An aspartate on one helix of the target makes a good place to start, because a negative charge at a binding surface can be met by hydrogen bonds or by a positive partner. The target is the bacterial group 1 truncated hemoglobin GlbN, and the binder is a nanobody. Everything below, structures and outcomes alike, is computed; nothing here was measured in an assay.

Target sequence: MFVTGSPRSATAGSPPSTQAGSQKTLYERLGGYDAISAVVSDFGNRLFADPKLASSFGGLPPDRQARFKQLNVLMVCAATGGPCTYIGRAMPATHQGMKITDIQFDQVAAHLVTTLDKFKVPQPEKGELLAIIGGLRGDIVGK
Starting nanobody sequence: QVQLQESGGGLVQAGGSLRLSCAASGNTSSLLIMGWYRQAPGKEREFVAAIWKSGSAFYADSVKGRFTISRDNAKNTVYLQMNSLKPEDTAVYYCASLTSDYWGQGTQVTVSS

Modelled complex:
């Protein structure tokens, strides 16, 4: 369910004034599918390696890691207005029985910020993604 | 529009503590996630800590266990309690909204060894 990188962070702070008066989707502002895929891969690897998240991500076989990344690319692509269909289970069902805590959720958010900063995602786009993730807390925590 | 103003920076000896404050004014209803970044001379600005409007918080690994972020939504103020300070914590500390492009002017923290 997580986020994207953008190779376009060189224009941070500038308003987008050149698009014929239309706002770009968040998907486009993040740099599209390949940028999202790179970010989700970096983010996923941080989760898989974090001992504090081992109850959810520890010891995942490579195929399960790849599936996690694929589903999150599709989710982020769809949620940001991209041309994707999310093919996974609804967030409550996906997390049923995992007993994810607020502390674990916030550790995931820290990794997301770290990834977004590595890819130099501008503050507005980073903020929109964090808001999307924050909206999922109720579907994820305590299930 | 939102304005962010930091305060509480200063000079402190290693092992000491400081408490930074960030007062937000203007249309503050949109400040879902507030946080702190820092920038040491010659280095890139780096994430320190952030806090959701709900009060839940997250931290960079380099400060976890030593720094505590909190917020008072009634006062539109975010705090960073910095304990066990080290010389490598020396930086300009910026308050920021992580959900919008609002930044404070920064407050200097200097930790002498």
């Amino acid at each position: 369910m997580f986020v994207t990188g953008s190779p376009r962070s060189a224009t941070a702070g500038s308003p987008p004034s050149t698009q014929a008066g239309s706002q770009k989707t968040l998907y486009e502002r993040l740099g599209g599918y390949d940028a999202i895929s790179a970010v989700v891969s970096d983010f996923g690897n941080r989760l898989f390696a974090d001992p504090k998240l081992a109850s959810s991500f520890g010891g995942l076989p490579p195929d399960r890691q790849a599936r996690f990344k694929q589903l999150n690319v599709l989710m982020v692509c769809a949620a940001t207005g991209g041309p994707c269909t999310y093919i996974g289970r609804a967030m409550p069902a996906t997390h049923q029985g995992m007993k994810i805590t607020d502390i674990q959720f916030d550790q995931v958010a820290a990794h997301l910020v770290t990834t977004l900063d590595k890819f130099k995602v501008p503050q507005p786009e980073k903020g929109e993604l964090l808001a999307i993730i924050g909206g999922l807390r109720g579907d994820i925590v305590g299930k | 529009q939102v304005q962010l103003q930091e305060s509480g920076g200063g000079l402190v000896q290693a092992g000491g503590s400081l408490r930074l404050s960030c007062a937000a004014s203007g249309n503050t209803s949109s400040l879902l996630i507030m946080g702190w970044y820092r920038q040491a001379p010659g280095k890139e600005r780096e994430f320190v800590a952030a806090i959701w409007k709900s009060g839940s918080a997250f931290y960079a690994d380099s400060v976890k266990g030593r720094f505590t972020i909190s917020r008072d939504n009634a006062k539109n103020t975010v705090y960073l309690q910095m304990n066990s300070l080290k010389p490598e914590d020396t930086a300009v500390y910026y308050c920021a909204s992580l959900t919008s492009d609002y930044w404070g002017q920064g407050t200097q923290v200097t930790v002498s060894s």

That aspartate is the target's D106. In the starting design, W52 and S56, both in the binder's CDR2, hydrogen-bond to it, and F58 packs against it and its neighbors A109, A110 and V113. CDR3 covers another patch, around the target's Q123, G127 and L130. Each variant below is compared with the reference, meaning the best design so far, which at first is the starting design.

Does S56D + A96V + L98F, one edit in CDR2 and two in CDR3, undermine what the reference already does well against the target? Yes, it is predicted to undermine it badly, and the reference stays. S56 hydrogen-bonds to the target's D106, A96 only just reaches Q123, and L98 packs on L130 while pairing backbone to backbone with G127. The variant's model settles on no trustworthy pose, so its new contacts cannot be read. S56D sets one negative charge facing another, a likely handicap, but the three edits cannot be separated.

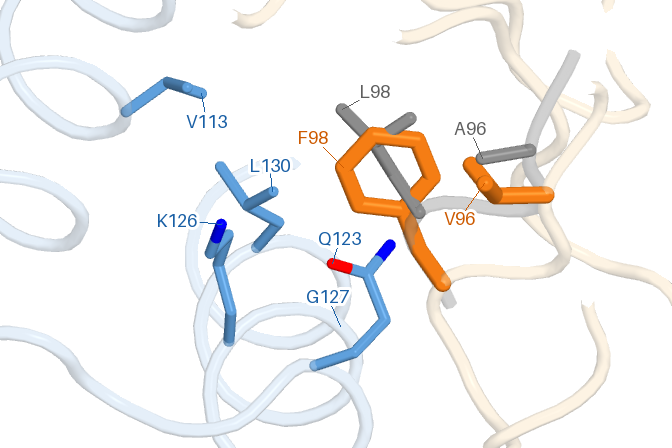
Close-up of L98F and A96V near the target's V113, Q123, K126, G127 and L130, with the old side chains gray, the new ones orange and the target's residues blue. Dashes in these pictures mark polar contacts in a single prediction; a bond that most other predictions lack is treated as absent in the text.

Set beside the reference, does the A96H version, a single edit in CDR3, improve binding to the target? Yes, predicted binding improves, and A96H joins the reference. Alanine barely meets the target's Q123, whereas H96 both hydrogen-bonds to it and packs on it. D101 now packs on Q123 too, though the hydrogen bond from the backbone of S97 is lost. The likely reason is that a polar side chain suits the polar Q123 better than alanine's small methyl group.

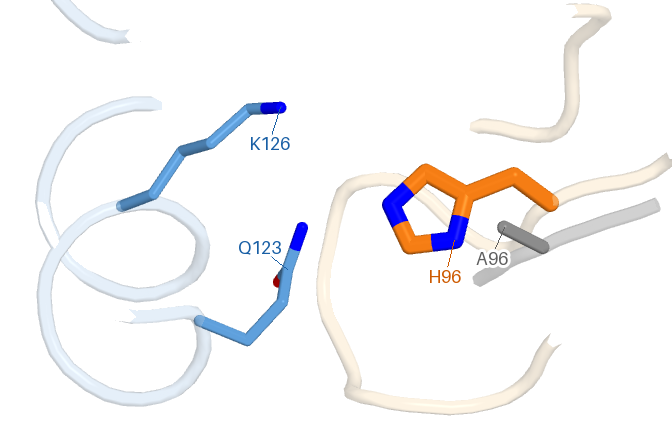
Close-up of A96H beside the target's Q123 and K126.

Does L98V, in the middle of CDR3, make the binder–target association less stable? Yes, the association is predicted to become far less stable, so L98 is kept. In the reference, L98 packs on the target's V113 and L130. With valine, the model no longer offers a dependable pose. Both side chains are greasy, so the difference is probably one of size: valine is shorter and may fill the space less well.

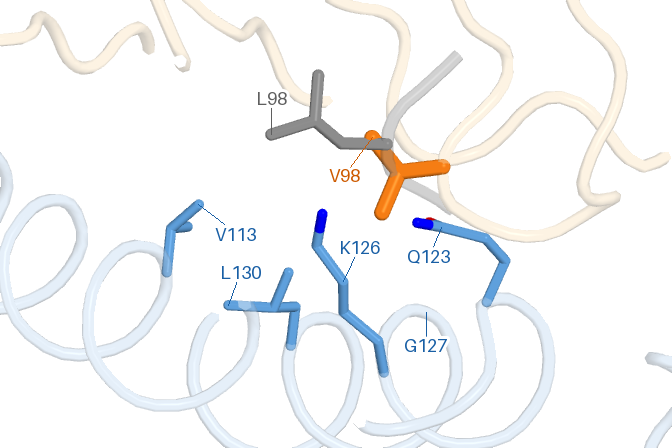
Close-up of L98V near the target's V113, Q123, K126, G127 and L130.

Assess whether S56R + H96T + L98Y, which returns to two CDR3 positions and one in CDR2, damages binding to the target. It doesn't; binding is predicted to improve, and all three edits enter the reference. R56 forms a salt bridge with the target's D106 and packs on D102 and R137, despite the like charge of R137. T96 keeps the hydrogen bond to Q123 but not histidine's packing. Y98 gives up V113, keeps L130 and adds Q123, K126 and G127. Elsewhere, the side chain of D101 now hydrogen-bonds to the backbone of Q123 and packs on P122, W103 packs on Q123, and W52 loses its hydrogen bond to D106. Opposite charges at D106 plausibly help, but the gain belongs to the set.

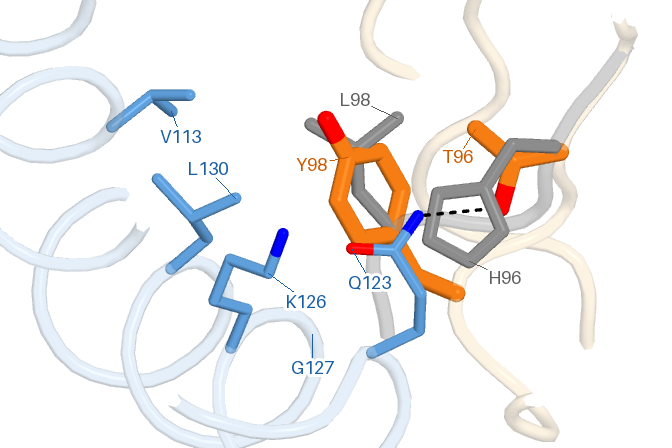
Close-up of L98Y and H96T near the target's V113, Q123, K126, G127 and L130, with the old binder laid onto the new pose.

Does T99A, a small trim in CDR3, undermine what the reference already does well against the target? Yes, by prediction it does so severely, and T99 remains. Yet T99 merely grazes the target's P124, and the variant yields no reliable pose to inspect. The contacts don't explain so large a loss.

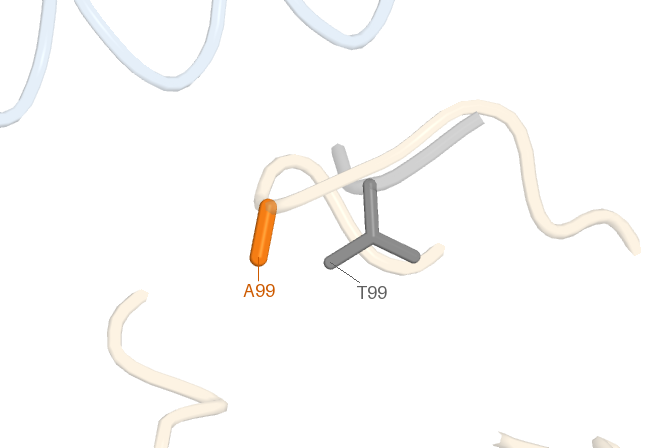
Close-up of T99A, laid onto the earlier design's pose, with no target residue close enough to be drawn.

Is binding to the target better than the reference's once T96L + Y98T is made in CDR3? No, predicted binding declines sharply, and the reference is unchanged. T96 hydrogen-bonds to the target's Q123, while Y98 packs across Q123, K126, G127 and L130. The new pose is too uncertain to show what replaces these contacts. Leucine's side chain cannot hydrogen-bond, and threonine is much smaller than tyrosine, so either edit could be costly; the pair leaves their shares unknown.

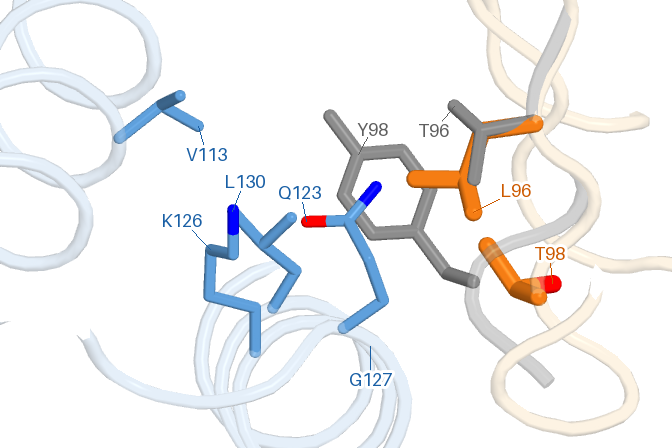
Close-up of Y98T and T96L, laid onto the earlier design's pose, near the target's V113, Q123, K126, G127 and L130.

Does D101V, late in CDR3, make the binder–target association less stable? Yes, much less stable according to the prediction, so D101 stays. Its side chain hydrogen-bonds to the backbone of the target's Q123 and packs on P122. The variant has no pose firm enough to reveal what V101 does. Valine's side chain cannot make a hydrogen bond, which probably accounts for at least part of the loss.

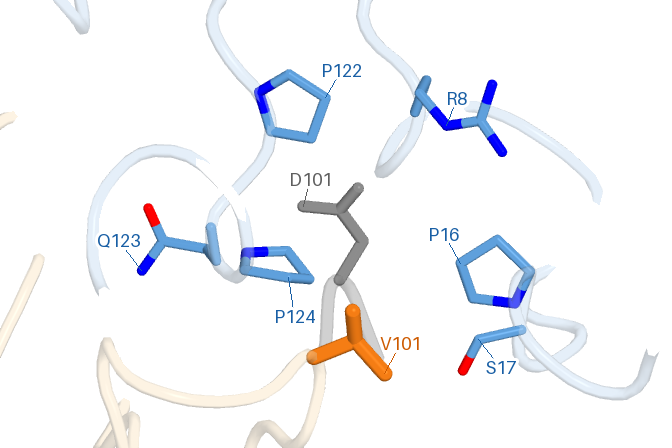
Close-up of D101V, laid onto the earlier design's pose, near the target's R8, P16, S17, P122, Q123 and P124.

Assess whether A57R, next to R56 in CDR2, damages binding to the target. It does; binding is predicted to suffer heavily, and A57 is retained. Alanine here sits at the edge of the target's D106 and does little with it. Arginine carries the charge that should attract an aspartate, yet no convincing pose emerges. Its much greater bulk may be hard to fit, though the contacts cannot confirm that.

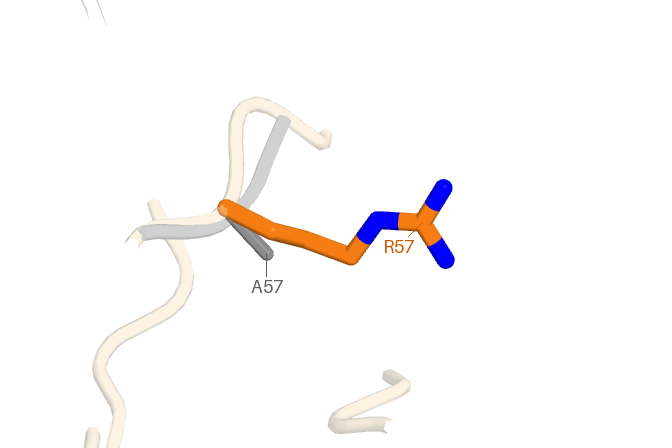
Close-up of A57R, laid onto the earlier design's pose, with no target residue close enough to be drawn.

Does L32K + D101N, pairing a CDR1 edit with one in CDR3, undermine what the reference already does well against the target? Yes, and the predicted setback is large; neither edit is adopted. This time the contacts can be read. L32 packs on the target's A131, but K32 hardly meets it. D101's hydrogen bond to the backbone of Q123 and its packing on P122 give way to N101 packing on P124. A charged lysine is a poor match for a small nonpolar alanine, which may contribute, but the two edits' effects remain mixed.

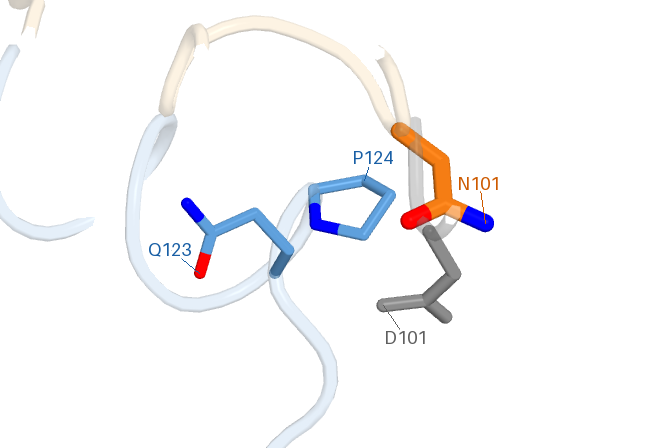
Close-up of D101N near the target's Q123 and P124, with the old binder laid onto the new pose.

How does I33M + W52S + S100Q, with one edit in each CDR, compare with the reference: has binding to the target improved? No, binding is predicted to be far weaker, and the reference holds. I33 packs on the target's L130, W52 packs on G134, and S100 lies at the fringe of Q123 and P124. The variant's placement is too doubtful to assign new contacts. Replacing tryptophan with serine removes a large aromatic surface, a plausible cause, but one that cannot be isolated here.

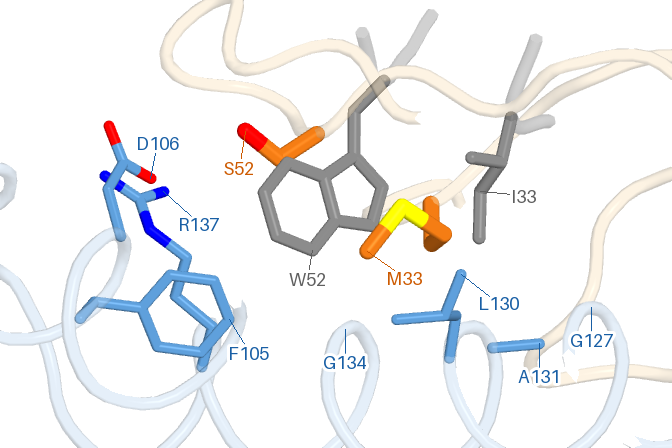
Close-up of W52S and I33M near the target's F105, D106, G127, L130, A131, G134 and R137.

Does I33T + Y98W, in CDR1 and CDR3, make the binder–target association less stable? Yes, the model predicts a far less stable association, and both original residues stay. I33 and Y98 both pack on the target's L130, and Y98 also covers Q123, K126 and G127. No new contact can be trusted. Threonine is more polar than isoleucine and so perhaps less suited to L130, while tryptophan is bulkier than tyrosine; which matters more is unresolved.

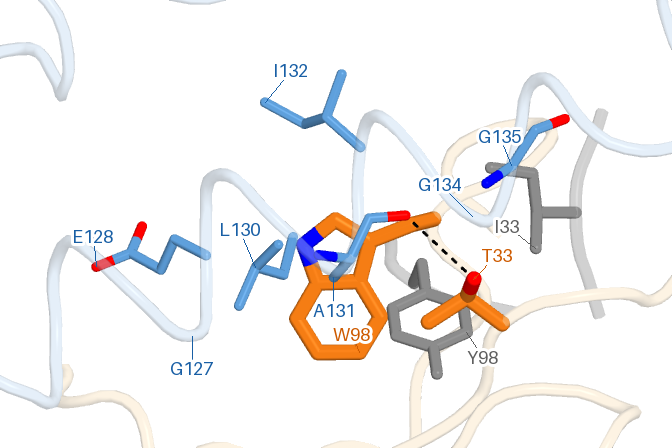
Close-up of Y98W and I33T near the target's G127, E128, L130, A131, I132, G134 and G135.

Assess whether A57G + Y102R, in CDR2 and CDR3, damages binding to the target. It doesn't; predicted binding improves, and both edits are carried forward. Directly, little changes: G57 still only skirts the target's D106, and residue 102 has no steady contact before or after. Nearby, W52 regains its hydrogen bond to D106, while R56 keeps its salt bridge there but stops packing on R137. The recovered hydrogen bond may help, but the contacts don't say which edit deserves credit.

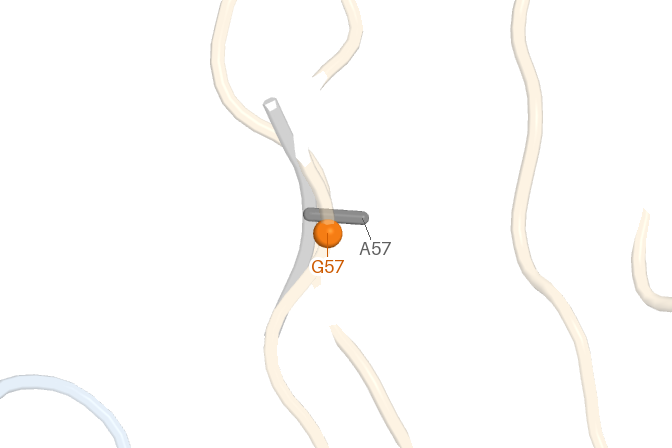
Close-up of A57G, with no target residue close enough to be drawn.

Does I33Q + W52L + F58I, in CDR1 and CDR2, undermine what the reference already does well against the target? Yes, it is predicted to do so, plainly though not drastically, and the reference stands. Q33 swaps packing on the target's L130 for a side-chain hydrogen bond to the backbone of G127. L52 packs on L130 but loses the hydrogen bond to D106 and the packing on A109 and G134. I58 keeps D106, A109 and A110 but not V113. D101 also shifts from P122 to P124 and loses its hydrogen bond to Q123. Less aromatic surface is a likely factor, shared among the edits.

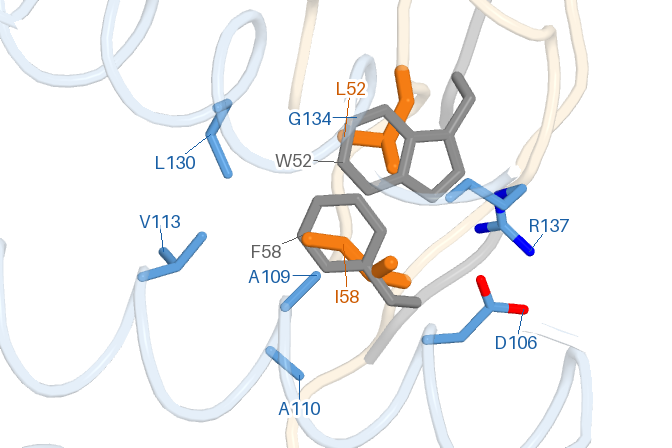
Close-up of F58I and W52L near the target's D106, A109, A110, V113, L130, G134 and R137.

With W52N as the only edit, in CDR2, does binding to the target improve on the reference? No, predicted binding falls steeply, and W52 is kept. The tryptophan hydrogen-bonds to the target's D106 and packs on A109 and G134. Asparagine could still form hydrogen bonds, yet its model finds no settled pose. That suggests the broad aromatic surface matters here, not polarity alone.

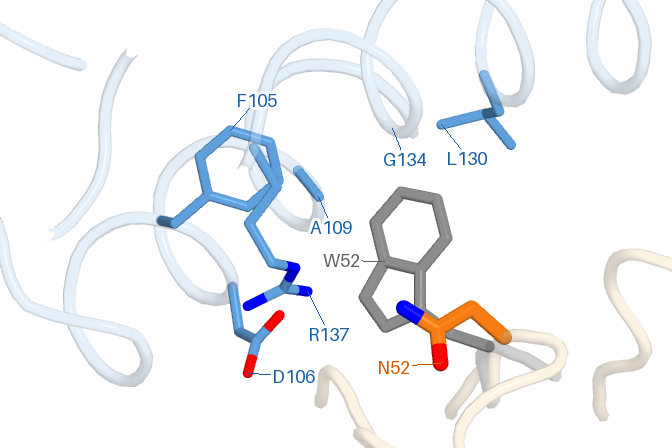
Close-up of W52N, laid onto the earlier design's pose, near the target's F105, D106, A109, L130, G134 and R137.

Does R56S + Y98D, in CDR2 and CDR3, make the binder–target association less stable? Yes, by prediction it becomes far less stable, so R56 and Y98 remain. R56 packs on the target's D102 and forms the salt bridge with D106; Y98 packs on Q123, K126, G127 and L130. The variant gives no credible pose. Serine cannot supply arginine's positive charge, and aspartate lacks tyrosine's aromatic ring, so both changes could hurt, in unknown proportion.

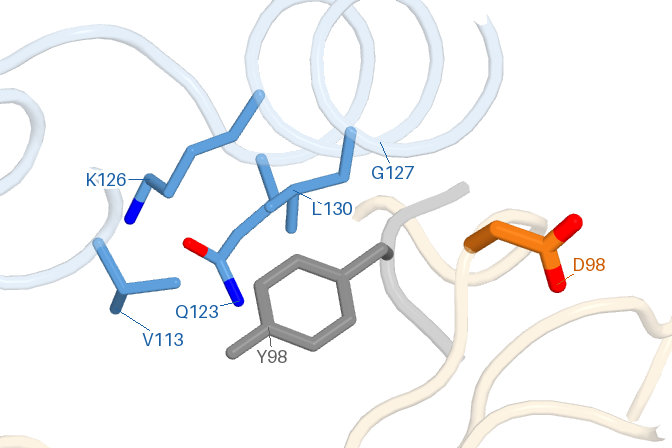
Close-up of Y98D, laid onto the earlier design's pose, near the target's V113, Q123, K126, G127 and L130.

The best design overall is therefore the reference that took in A57G + Y102R. Relative to the start it carries S56R, A57G, A96T, L98Y and Y102R, and it is predicted to bind far better.

Final nanobody sequence: QVQLQESGGGLVQAGGSLRLSCAASGNTSSLLIMGWYRQAPGKEREFVAAIWKSGRGFYADSVKGRFTISRDNAKNTVYLQMNSLKPEDTAVYYCTSYTSDRWGQGTQVTVSS

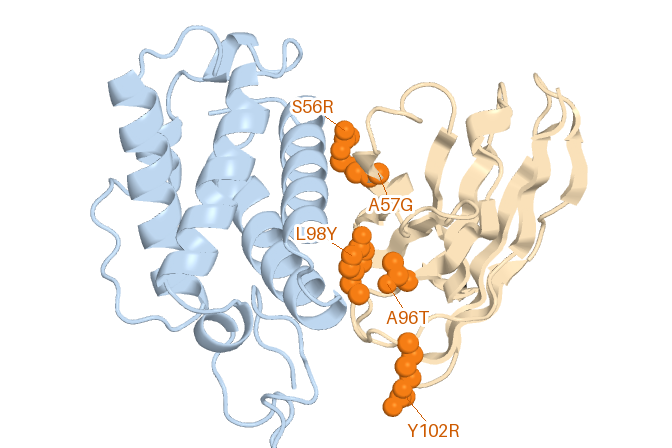
The whole final complex, with the target pale blue, the binder pale orange and the side chains that differ from the start shown as orange spheres.

What, then, does this target want from a binder? Around its D106, the predictions favor a large aromatic at 52, where asparagine alone fails, and an arginine at 56, though that edit arrived with others. Position 57 seems to want a small residue: alanine and glycine both serve, while arginine fails.

Around the target's Q123 and L130, they favor tyrosine at 98, a small or medium polar residue such as threonine or histidine at 96, and aspartate at 101. Valine fails alone at both 98 and 101. T99 is also best left alone, for reasons the contacts don't show. I33 and F58 supply nonpolar packing on L130 and V113, but their replacements were tried only in combination, so their individual weight is uncertain, as is the value of R102. The framework residues Y37, E44, F47, K64 and W103 also touch the target and were never varied.

Above all, the predictions advise against trading aromatic surface for small or polar side chains at 52 and, less certainly, at 98, against placing a negative charge opposite D106, and against giving up the hydrogen bonds to Q123.